User: The target is an amidohydrolase from Bacillota: MVVYTNADFISLNEENLTYSVLVEDKGKIAYIGYNTPLCYRDAKVVDLEGKAVLPAVNDLIPVDCKDAGCAVLAVGESADFAVLDKNILKDPTASVEAVYLKGRDTSKSRFPFFHI

The starting nanobody, numbered sequentially along its chain, is: EVQLVESGGGLVQPGGSLRLSCAASGRMSALYVMGWYRQAPGKGRELVAGIFSIGGSTGYADSVKGRFTISRDNAKNTLYLQMNSLRPEDTAVYYCAFRRINPRYPSEGDYDYWGQGTLVTVSS

Co-folded model of the target and the binder:
Amino acid sequence: MVVYTNADFISLNEENLTYSVLVEDKGKIAYIGYNTPLCYRDAKVVDLEGKAVLPAVNDLIPVDCKDAGCAVLAVGESADFAVLDKNILKDPTASVEAVYLKGRDTSKSRFPFFHI
Amino acid sequence: EVQLVESGGGLVQPGGSLRLSCAASGRMSALYVMGWYRQAPGKGRELVAGIFSIGGSTGYADSVKGRFTISRDNAKNTLYLQMNSLRPEDTAVYYCAFRRINPRYPSEGDYDYWGQGTLVTVSS
């Protein structure tokens, strides 16, 4: 299980715009919110260096996806997210630096960014 | 294809308010950053506010934060910018833009659609 911190986690849901902490466990989102819950205080921590995170949505996602969970960061959903160097809502030069699928960084590093 | 038409610009006194509209037509089945940009005479075009086509996340330039509010109405395919407490430095042509993005496959490229702009003049 991994705690991702120090980023704007943009959930794409209608109720909440941006979180600051995401916890991944076994490829799924176990928590998303503003502060790391005490039950995760001993988990491995990945610092995202003040970057922004979007759901790893594909613009070809079928229209028949019934739940917001297909395109959102939410508890119980697959930990599929993209890391951008900055917030694209504030800076149009923002670019994707990494894509995580089921909590795994698909940029294929032999030595991942913070922890192996 | 997406076509964008801005409206709601005009002449207003400092401290006044305007609401800009951006009517969109065409196929909208993608993830967009929907944004308002402005260009003052002799200056570059700058992002004023952005909102995703999905969800409710928004972003604002520091110069307009707390004064401007971006919103959308998906049933009408319309993007709005509510501009309050207007200042002379807000004088610009305001553009609506929809930026198609693909976070899962970022190498697929982005596409931008732009409106023709609407003039806002804030003058004492």

Advisor: All structures and binding outcomes here are predictions, with no measured affinities behind them.

User: What happens with glutamine in place of the nanobody's Gly59 and tryptophan in place of Arg104?

Advisor: This mutant is predicted to bind far worse, so the starting design remains the template. In CDR3, Arg104 lies against target Ala56, Asn58 and Leu101, pairs backbones with Val57 and forms a salt bridge with Asp80. Gly59 in CDR2 only grazes the target. Tryptophan may fit poorly where a flexible cation sits, but the mutant has no reliable pose to confirm this.

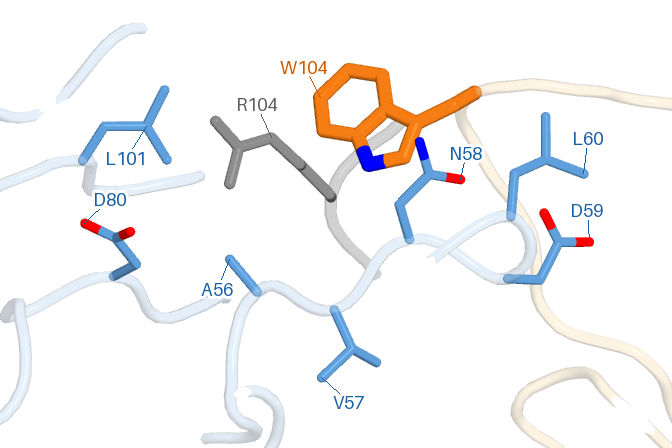
Tryptophan (orange) in place of Arg104 (gray), overlaid on the template's pose near target Val57 and Asp80 (blue). Only one of the repeated predictions is pictured each time, with dashes for its possible hydrogen bonds; the text counts only contacts that most of the models share.

User: And aspartate in place of Leu31, with glutamate in place of Arg99?

Advisor: Predicted binding is far worse, with no dependable pose. In the template, CDR1's Leu31 touches target Leu12 and Val57, while CDR3's Arg99 hydrogen-bonds to the backbone of target Pro92. Carboxylates probably suit neither role, being neither hydrophobic nor hydrogen-bond donors.

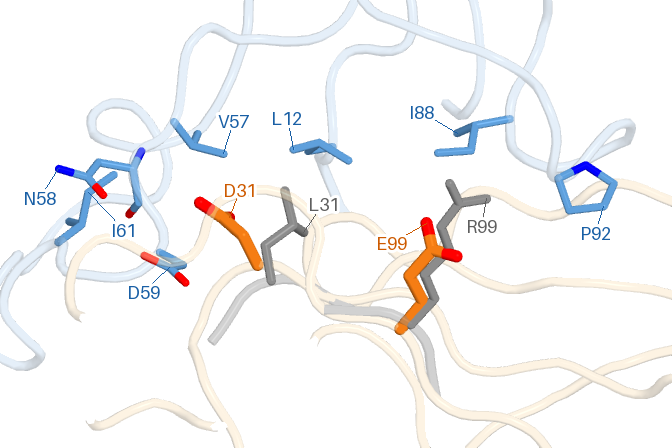
Aspartate in place of Leu31 and glutamate in place of Arg99, overlaid on the template's pose near target Val57 and Pro92.

User: What about tyrosine in place of Gly50 and arginine in place of Ile101?

Advisor: The pair is predicted to bind much worse. Gly50 in CDR2 skims target Leu89, and Ile101 in CDR3 rests on target Ile88. Bulk or charge may disrupt this hydrophobic patch, though the mutant's placement is uncertain.

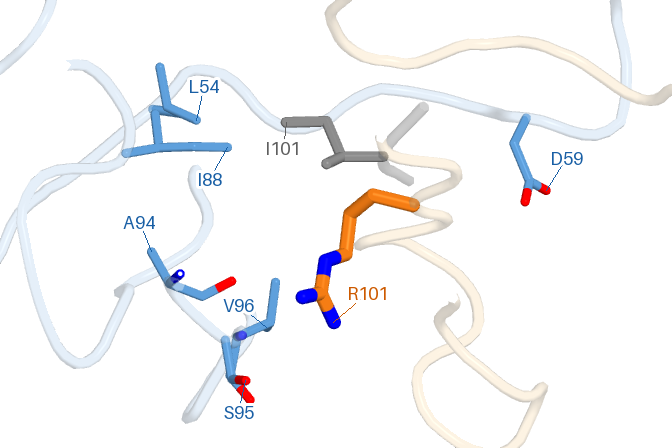
Arginine in place of Ile101, near target Leu54 and Ile88.

User: Aspartate in place of both Gly56 and Ile101?

Advisor: Again the prediction is far worse binding, without a trustworthy pose. Gly56 in CDR2 hardly reaches target Asn13. A charge beside target Ile88 is a plausible cost, but the two mutations cannot be separated.

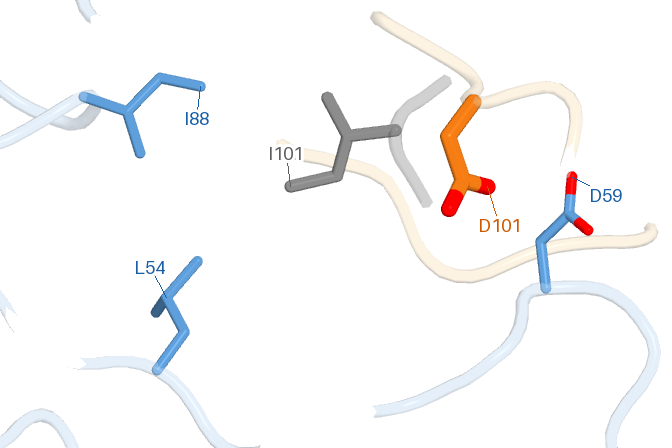
Aspartate in place of Ile101, overlaid on the template's pose near target Asp59 and Ile88.

User: How about tyrosine in place of Gly55 and aspartate in place of Ser57?

Advisor: This CDR2 mutant is predicted to bind worse. Both original residues make only glancing contact. Tyr55 hydrogen-bonds to the target backbone at Leu12 and Asn13 and touches Leu12 and Asn16, while Asp57 meets target Leu89. Putting charge against leucine, and losing contacts elsewhere with target Ile10, Asp80 and Lys90, may outweigh the gains.

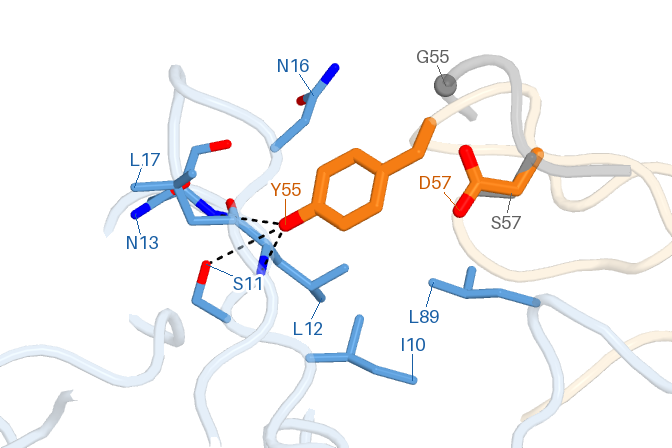
Tyrosine in place of Gly55 and aspartate in place of Ser57, near target Leu12 and Leu89, with the template overlaid on the new pose.

User: Isoleucine in place of Leu31, and lysine in place of Arg99?

Advisor: It is predicted to bind far worse, and no convincing pose emerges. Hydrophobicity and charge are preserved, so shape may matter: isoleucine branches earlier beside target Leu12 and Val57, and lysine may not reproduce arginine's bond to the target backbone at Pro92.

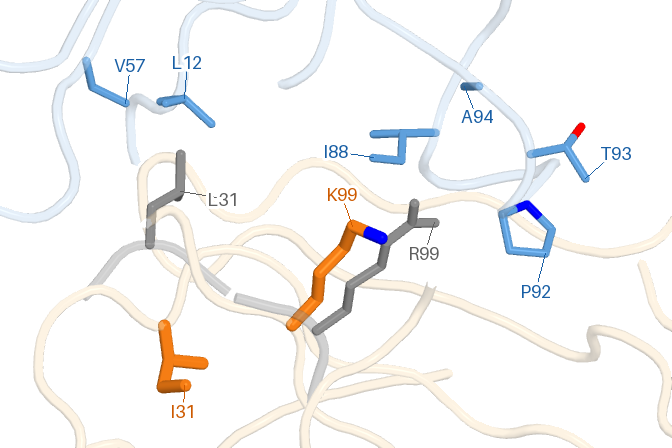
Isoleucine in place of Leu31 and lysine in place of Arg99, overlaid on the template's pose near target Val57 and Pro92.

User: What of phenylalanine in place of Gly56 and leucine in place of Arg104?

Advisor: Much worse binding is predicted. Phe56 gains contacts with target Glu14 and Asn16. Leu104 stays against target Ala56, Val57 and Asn58 but loses the Val57 backbone bond, the Asp80 salt bridge and the Leu101 contact, suggesting that it lacks arginine's reach and polarity.

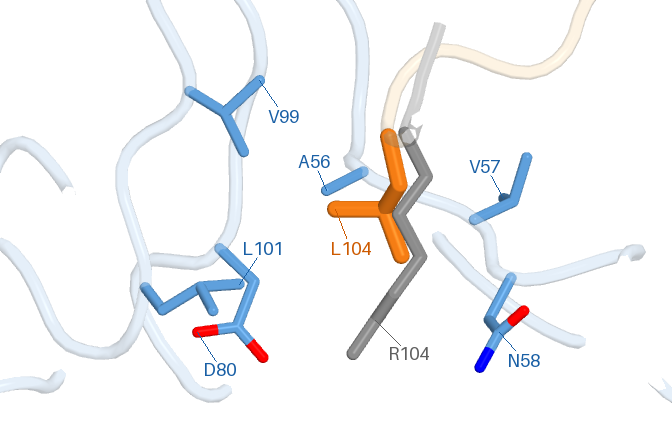
Leucine in place of Arg104, near target Val57, Asp80 and Leu101.

User: Valine in place of Gly50, with methionine in place of Phe52?

Advisor: This mutant is predicted to bind better and becomes the template. Val50 presses on target Leu89, which glycine scarcely reaches. Met52 keeps target Leu12 and Leu89 but gives up Ile10, Leu54 and Ile88. The two CDR2 side chains may share this hydrophobic surface more comfortably, and the gain comes despite Arg104 losing its salt bridge.

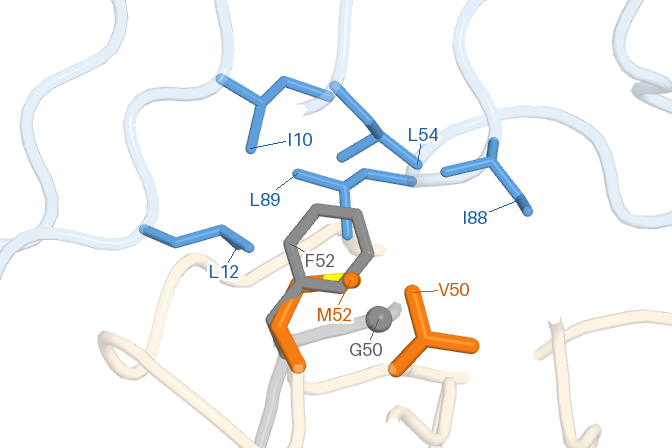
Valine in place of Gly50 and methionine in place of Phe52, near target Leu12 and Leu89.

User: Aspartate in place of Ser57, and asparagine in place of Arg99?

Advisor: Against the new template, predicted binding is far worse, with no settled pose. Asparagine is probably too short for Arg99's bonds to the target backbone at Pro92 and Ala94. Aspartate also brings charge to where Ser57 brushes target Ile10 and Leu89.

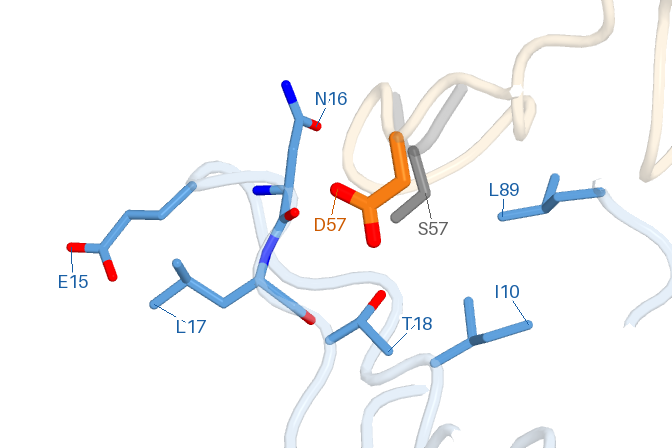
Aspartate in place of Ser57, overlaid on the template's pose near target Asn16 and Leu89.

User: How does leucine in place of Gly55 fare with tryptophan in place of Pro103?

Advisor: It is predicted to bind far worse. Leu55 gains packing against target Leu12, Asn16 and Leu89, and Trp103 in CDR3 adds target Val99 to proline's Ala56 and Val57. However, the nanobody shifts, separating Leu47 from target Pro92 and Met52 from target Leu12. The extra bulk may displace existing contacts.

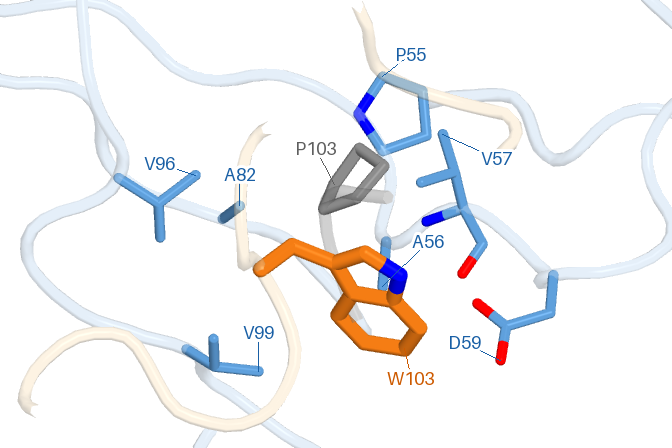
Tryptophan in place of Pro103, near target Ala56, Val57 and Val99.

User: Isoleucine in place of Ser57, and glycine in place of Tyr105?

Advisor: The prediction is much worse binding, and the pose is unresolved. Glycine removes the ring lying against target Asn58 and may loosen CDR3, while isoleucine removes a hydroxyl near target Asn16.

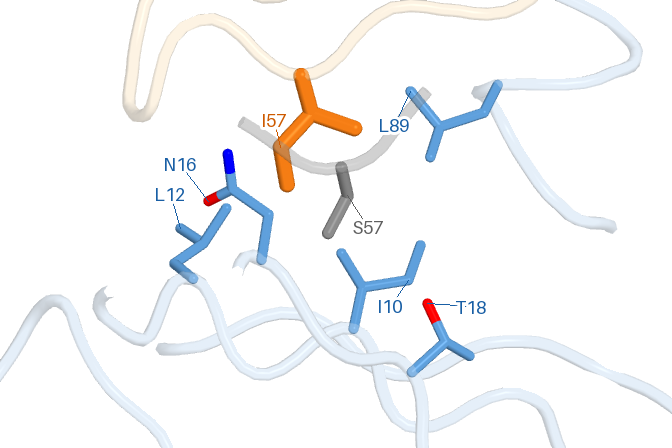
Isoleucine in place of Ser57, near target Asn16 and Leu89.

User: What about isoleucine in place of Leu31 with tyrosine in place of Arg104?

Advisor: This one is also predicted to bind far worse. Ile31 keeps leucine's contact with target Val57. Tyr104 covers target Ala56, Val57, Asn58 and Leu101 but lacks arginine's backbone bond, and nearby Pro106 leaves target Val99. The ring may change how the loop sits.

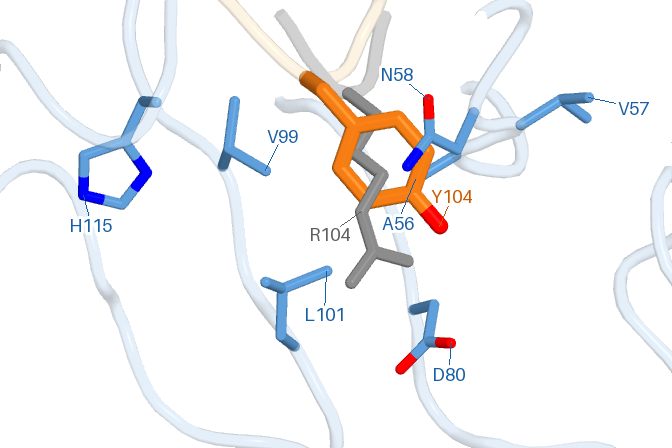
Tyrosine in place of Arg104, near target Val57 and Leu101.

User: Leucine in place of Pro103, and proline in place of Tyr105?

Advisor: Binding is predicted to be far worse. Leu103 keeps target Val57 but loses Ala56, and Pro105 trades target Asn58 for a faint touch on Val99. Pro106 also leaves target Val96 and Val99, so relocating a proline probably reshapes CDR3.

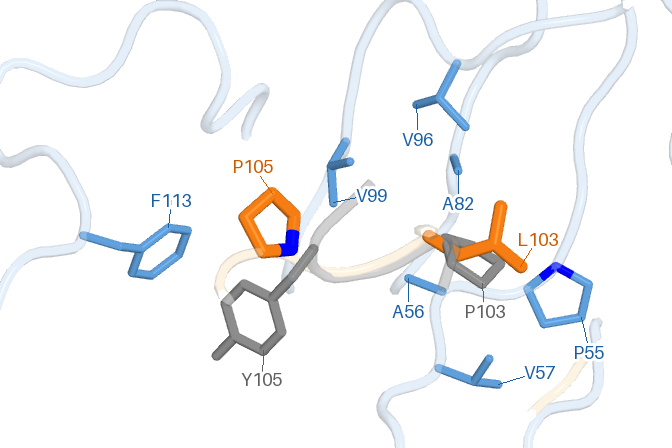
Leucine in place of Pro103 and proline in place of Tyr105, near target Val57 and Val99.

User: And leucine in place of Gly59, with threonine in place of Ile101?

Advisor: The mutant is predicted to bind much worse. In a shifted pose, Thr101 leaves target Ile88 for Phe113, and Leu59 meets target Ile116. Framework residues Tyr37 and Leu47 both lose target Pro92. This fits a role for Ile101 as a hydrophobic anchor, though Leu59 may contribute.

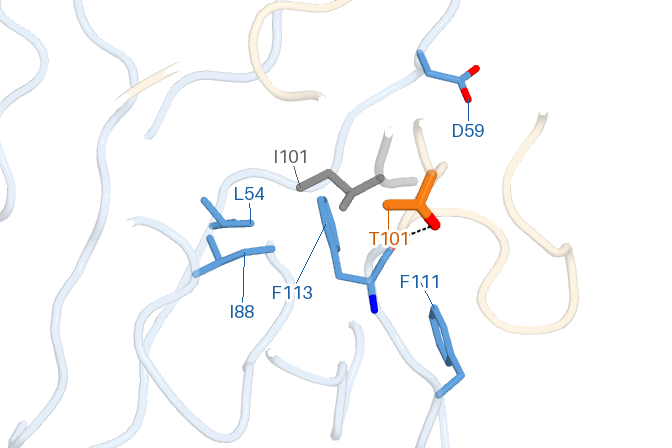
Threonine in place of Ile101, near target Ile88 and Phe113.

User: Threonine in place of Ser57, and asparagine in place of Arg100?

Advisor: Far worse binding is predicted. Thr57 gains hydrogen bonds to target Asn16, but in CDR3, Asn100 offers no lasting contact to replace arginine's salt bridge with target Asp59. Arg104 also loses its backbone bond to target Val57, suggesting a less secure loop.

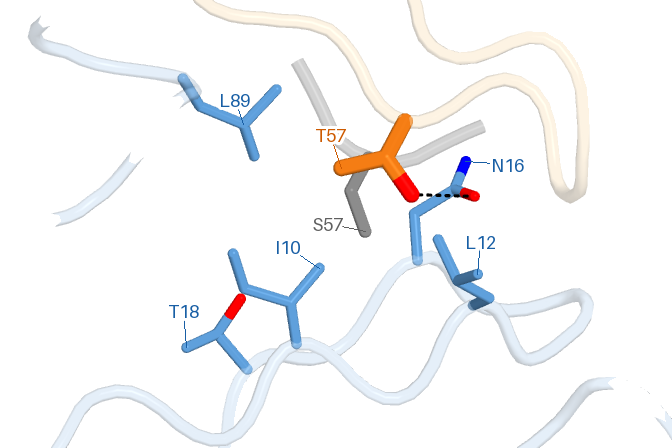
Threonine in place of Ser57, near target Asn16 and Leu89.

User: What about isoleucine in place of Met52 and histidine in place of Arg100?

Advisor: Together they are predicted to bind better, and both enter the template. Ile52 holds the same target residues, Leu12 and Leu89, with a less flexible side chain. His100 lies against target Asp59 and hydrogen-bonds to it, so a salt bridge seems unnecessary there. Elsewhere, Ile54 gains target Val57, Ser57 gains target Leu89, and Arg104 recovers target Asp80. Either mutation could be responsible.

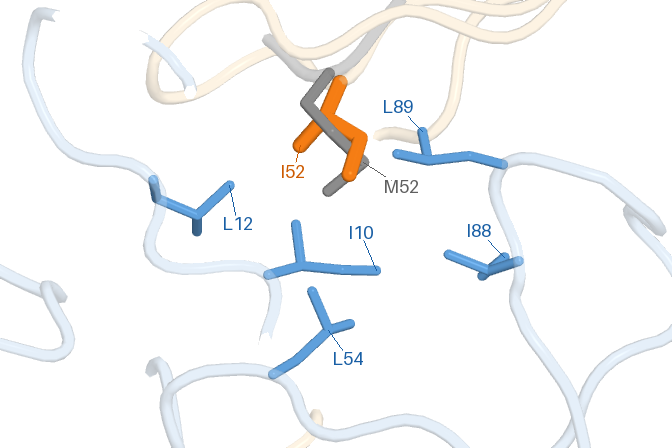
Isoleucine in place of Met52, near target Leu12 and Leu89.

User: Tryptophan in place of Tyr32, and glutamate in place of Tyr105?

Advisor: Predicted binding is better, making this the template. Neither residue at CDR1 position 32 holds a persistent target contact, and Glu105 gives up tyrosine's packing against target Asn58, merely brushing Val96 and Val99. The contacts do not explain the gain.

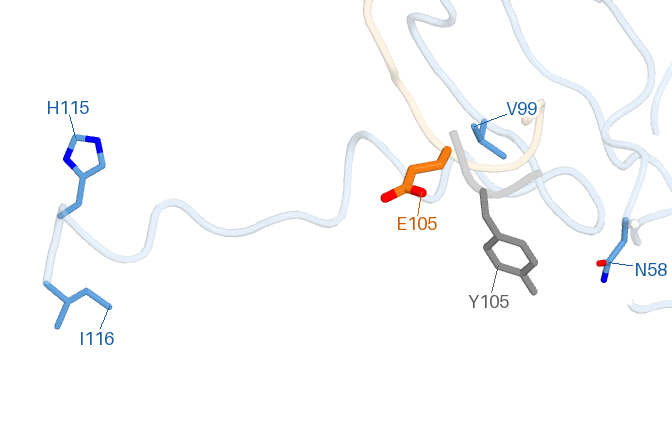
Glutamate in place of Tyr105, near target Asn58 and Val99.

User: How about tyrosine in place of Ile101 and isoleucine in place of Gly109?

Advisor: That mutant is predicted to bind far worse and cannot be placed reliably. Tyrosine may be too large for isoleucine's spot on target Ile88. Gly109 in CDR3 bonds through its backbone to target Ser95, an approach that a branched side chain could obstruct.

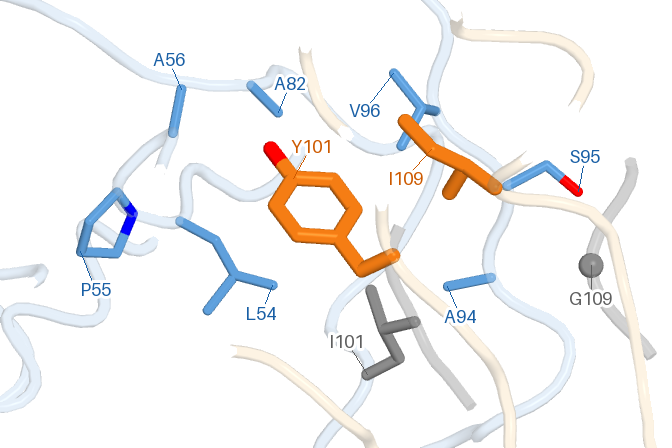
Tyrosine in place of Ile101 and isoleucine in place of Gly109, near target Leu54 and Ser95.

User: Leucine in place of Pro103, with tyrosine in place of Arg104?

Advisor: It is predicted to bind much worse. Leu103 reaches target Leu54, Ala82 and Val96 but leaves Val57. Tyr104 retains only target Asn58, losing arginine's packing on Ala56 and Val57 and its bond to the Ala56 backbone. Pro106 again loses target Val99, so the loop appears less well seated.

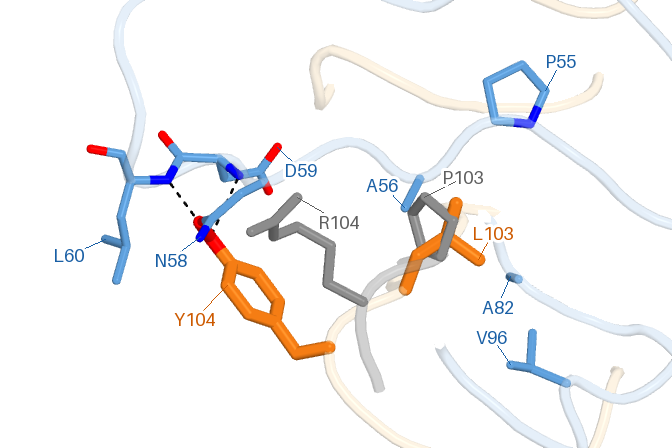
Leucine in place of Pro103 and tyrosine in place of Arg104, near target Ala56 and Asn58.

User: Which design is best overall?

Advisor: The template carrying Trp32, Val50, Ile52, His100 and Glu105, which is predicted to bind far better than the start: EVQLVESGGGLVQPGGSLRLSCAASGRMSALWVMGWYRQAPGKGRELVAVIISIGGSTGYADSVKGRFTISRDNAKNTLYLQMNSLRPEDTAVYYCAFRHINPREPSEGDYDYWGQGTLVTVSS

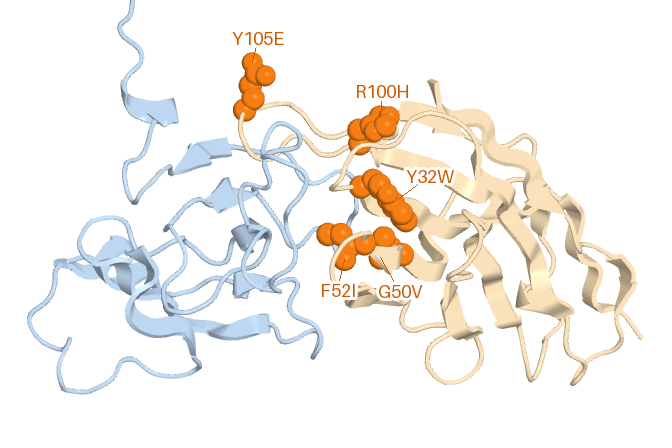
The final complex, with the target pale blue, the nanobody pale orange and side chains that differ from the start as orange spheres.

User: What does this target want from a binder?

Advisor: The predictions favor medium-sized hydrophobic side chains on the target's Leu12, Ile88 and Leu89, supplied by the nanobody's Val50, Ile52 and Ile101. They also favor hydrogen-bond donors: Arg99 for the target backbone at Pro92 and Ala94, a residue such as histidine at position 100 near target Asp59, and Ser57 for target Asn16. In CDR3, they favor keeping Pro103 and Arg104 against target Ala56 through Asn58, Pro106 on target Val99, and Gly109 beside target Ser95.

Mutants fare worse in the predictions when they put a charged, polar or aromatic residue at nanobody position 101, aspartate at 57 or bulk at 55, or replace Arg99, Pro103 or Arg104. Because the mutations come in pairs, these individual preferences are inferences. Added contacts are generally not favored when they unseat CDR3 or shift the whole nanobody.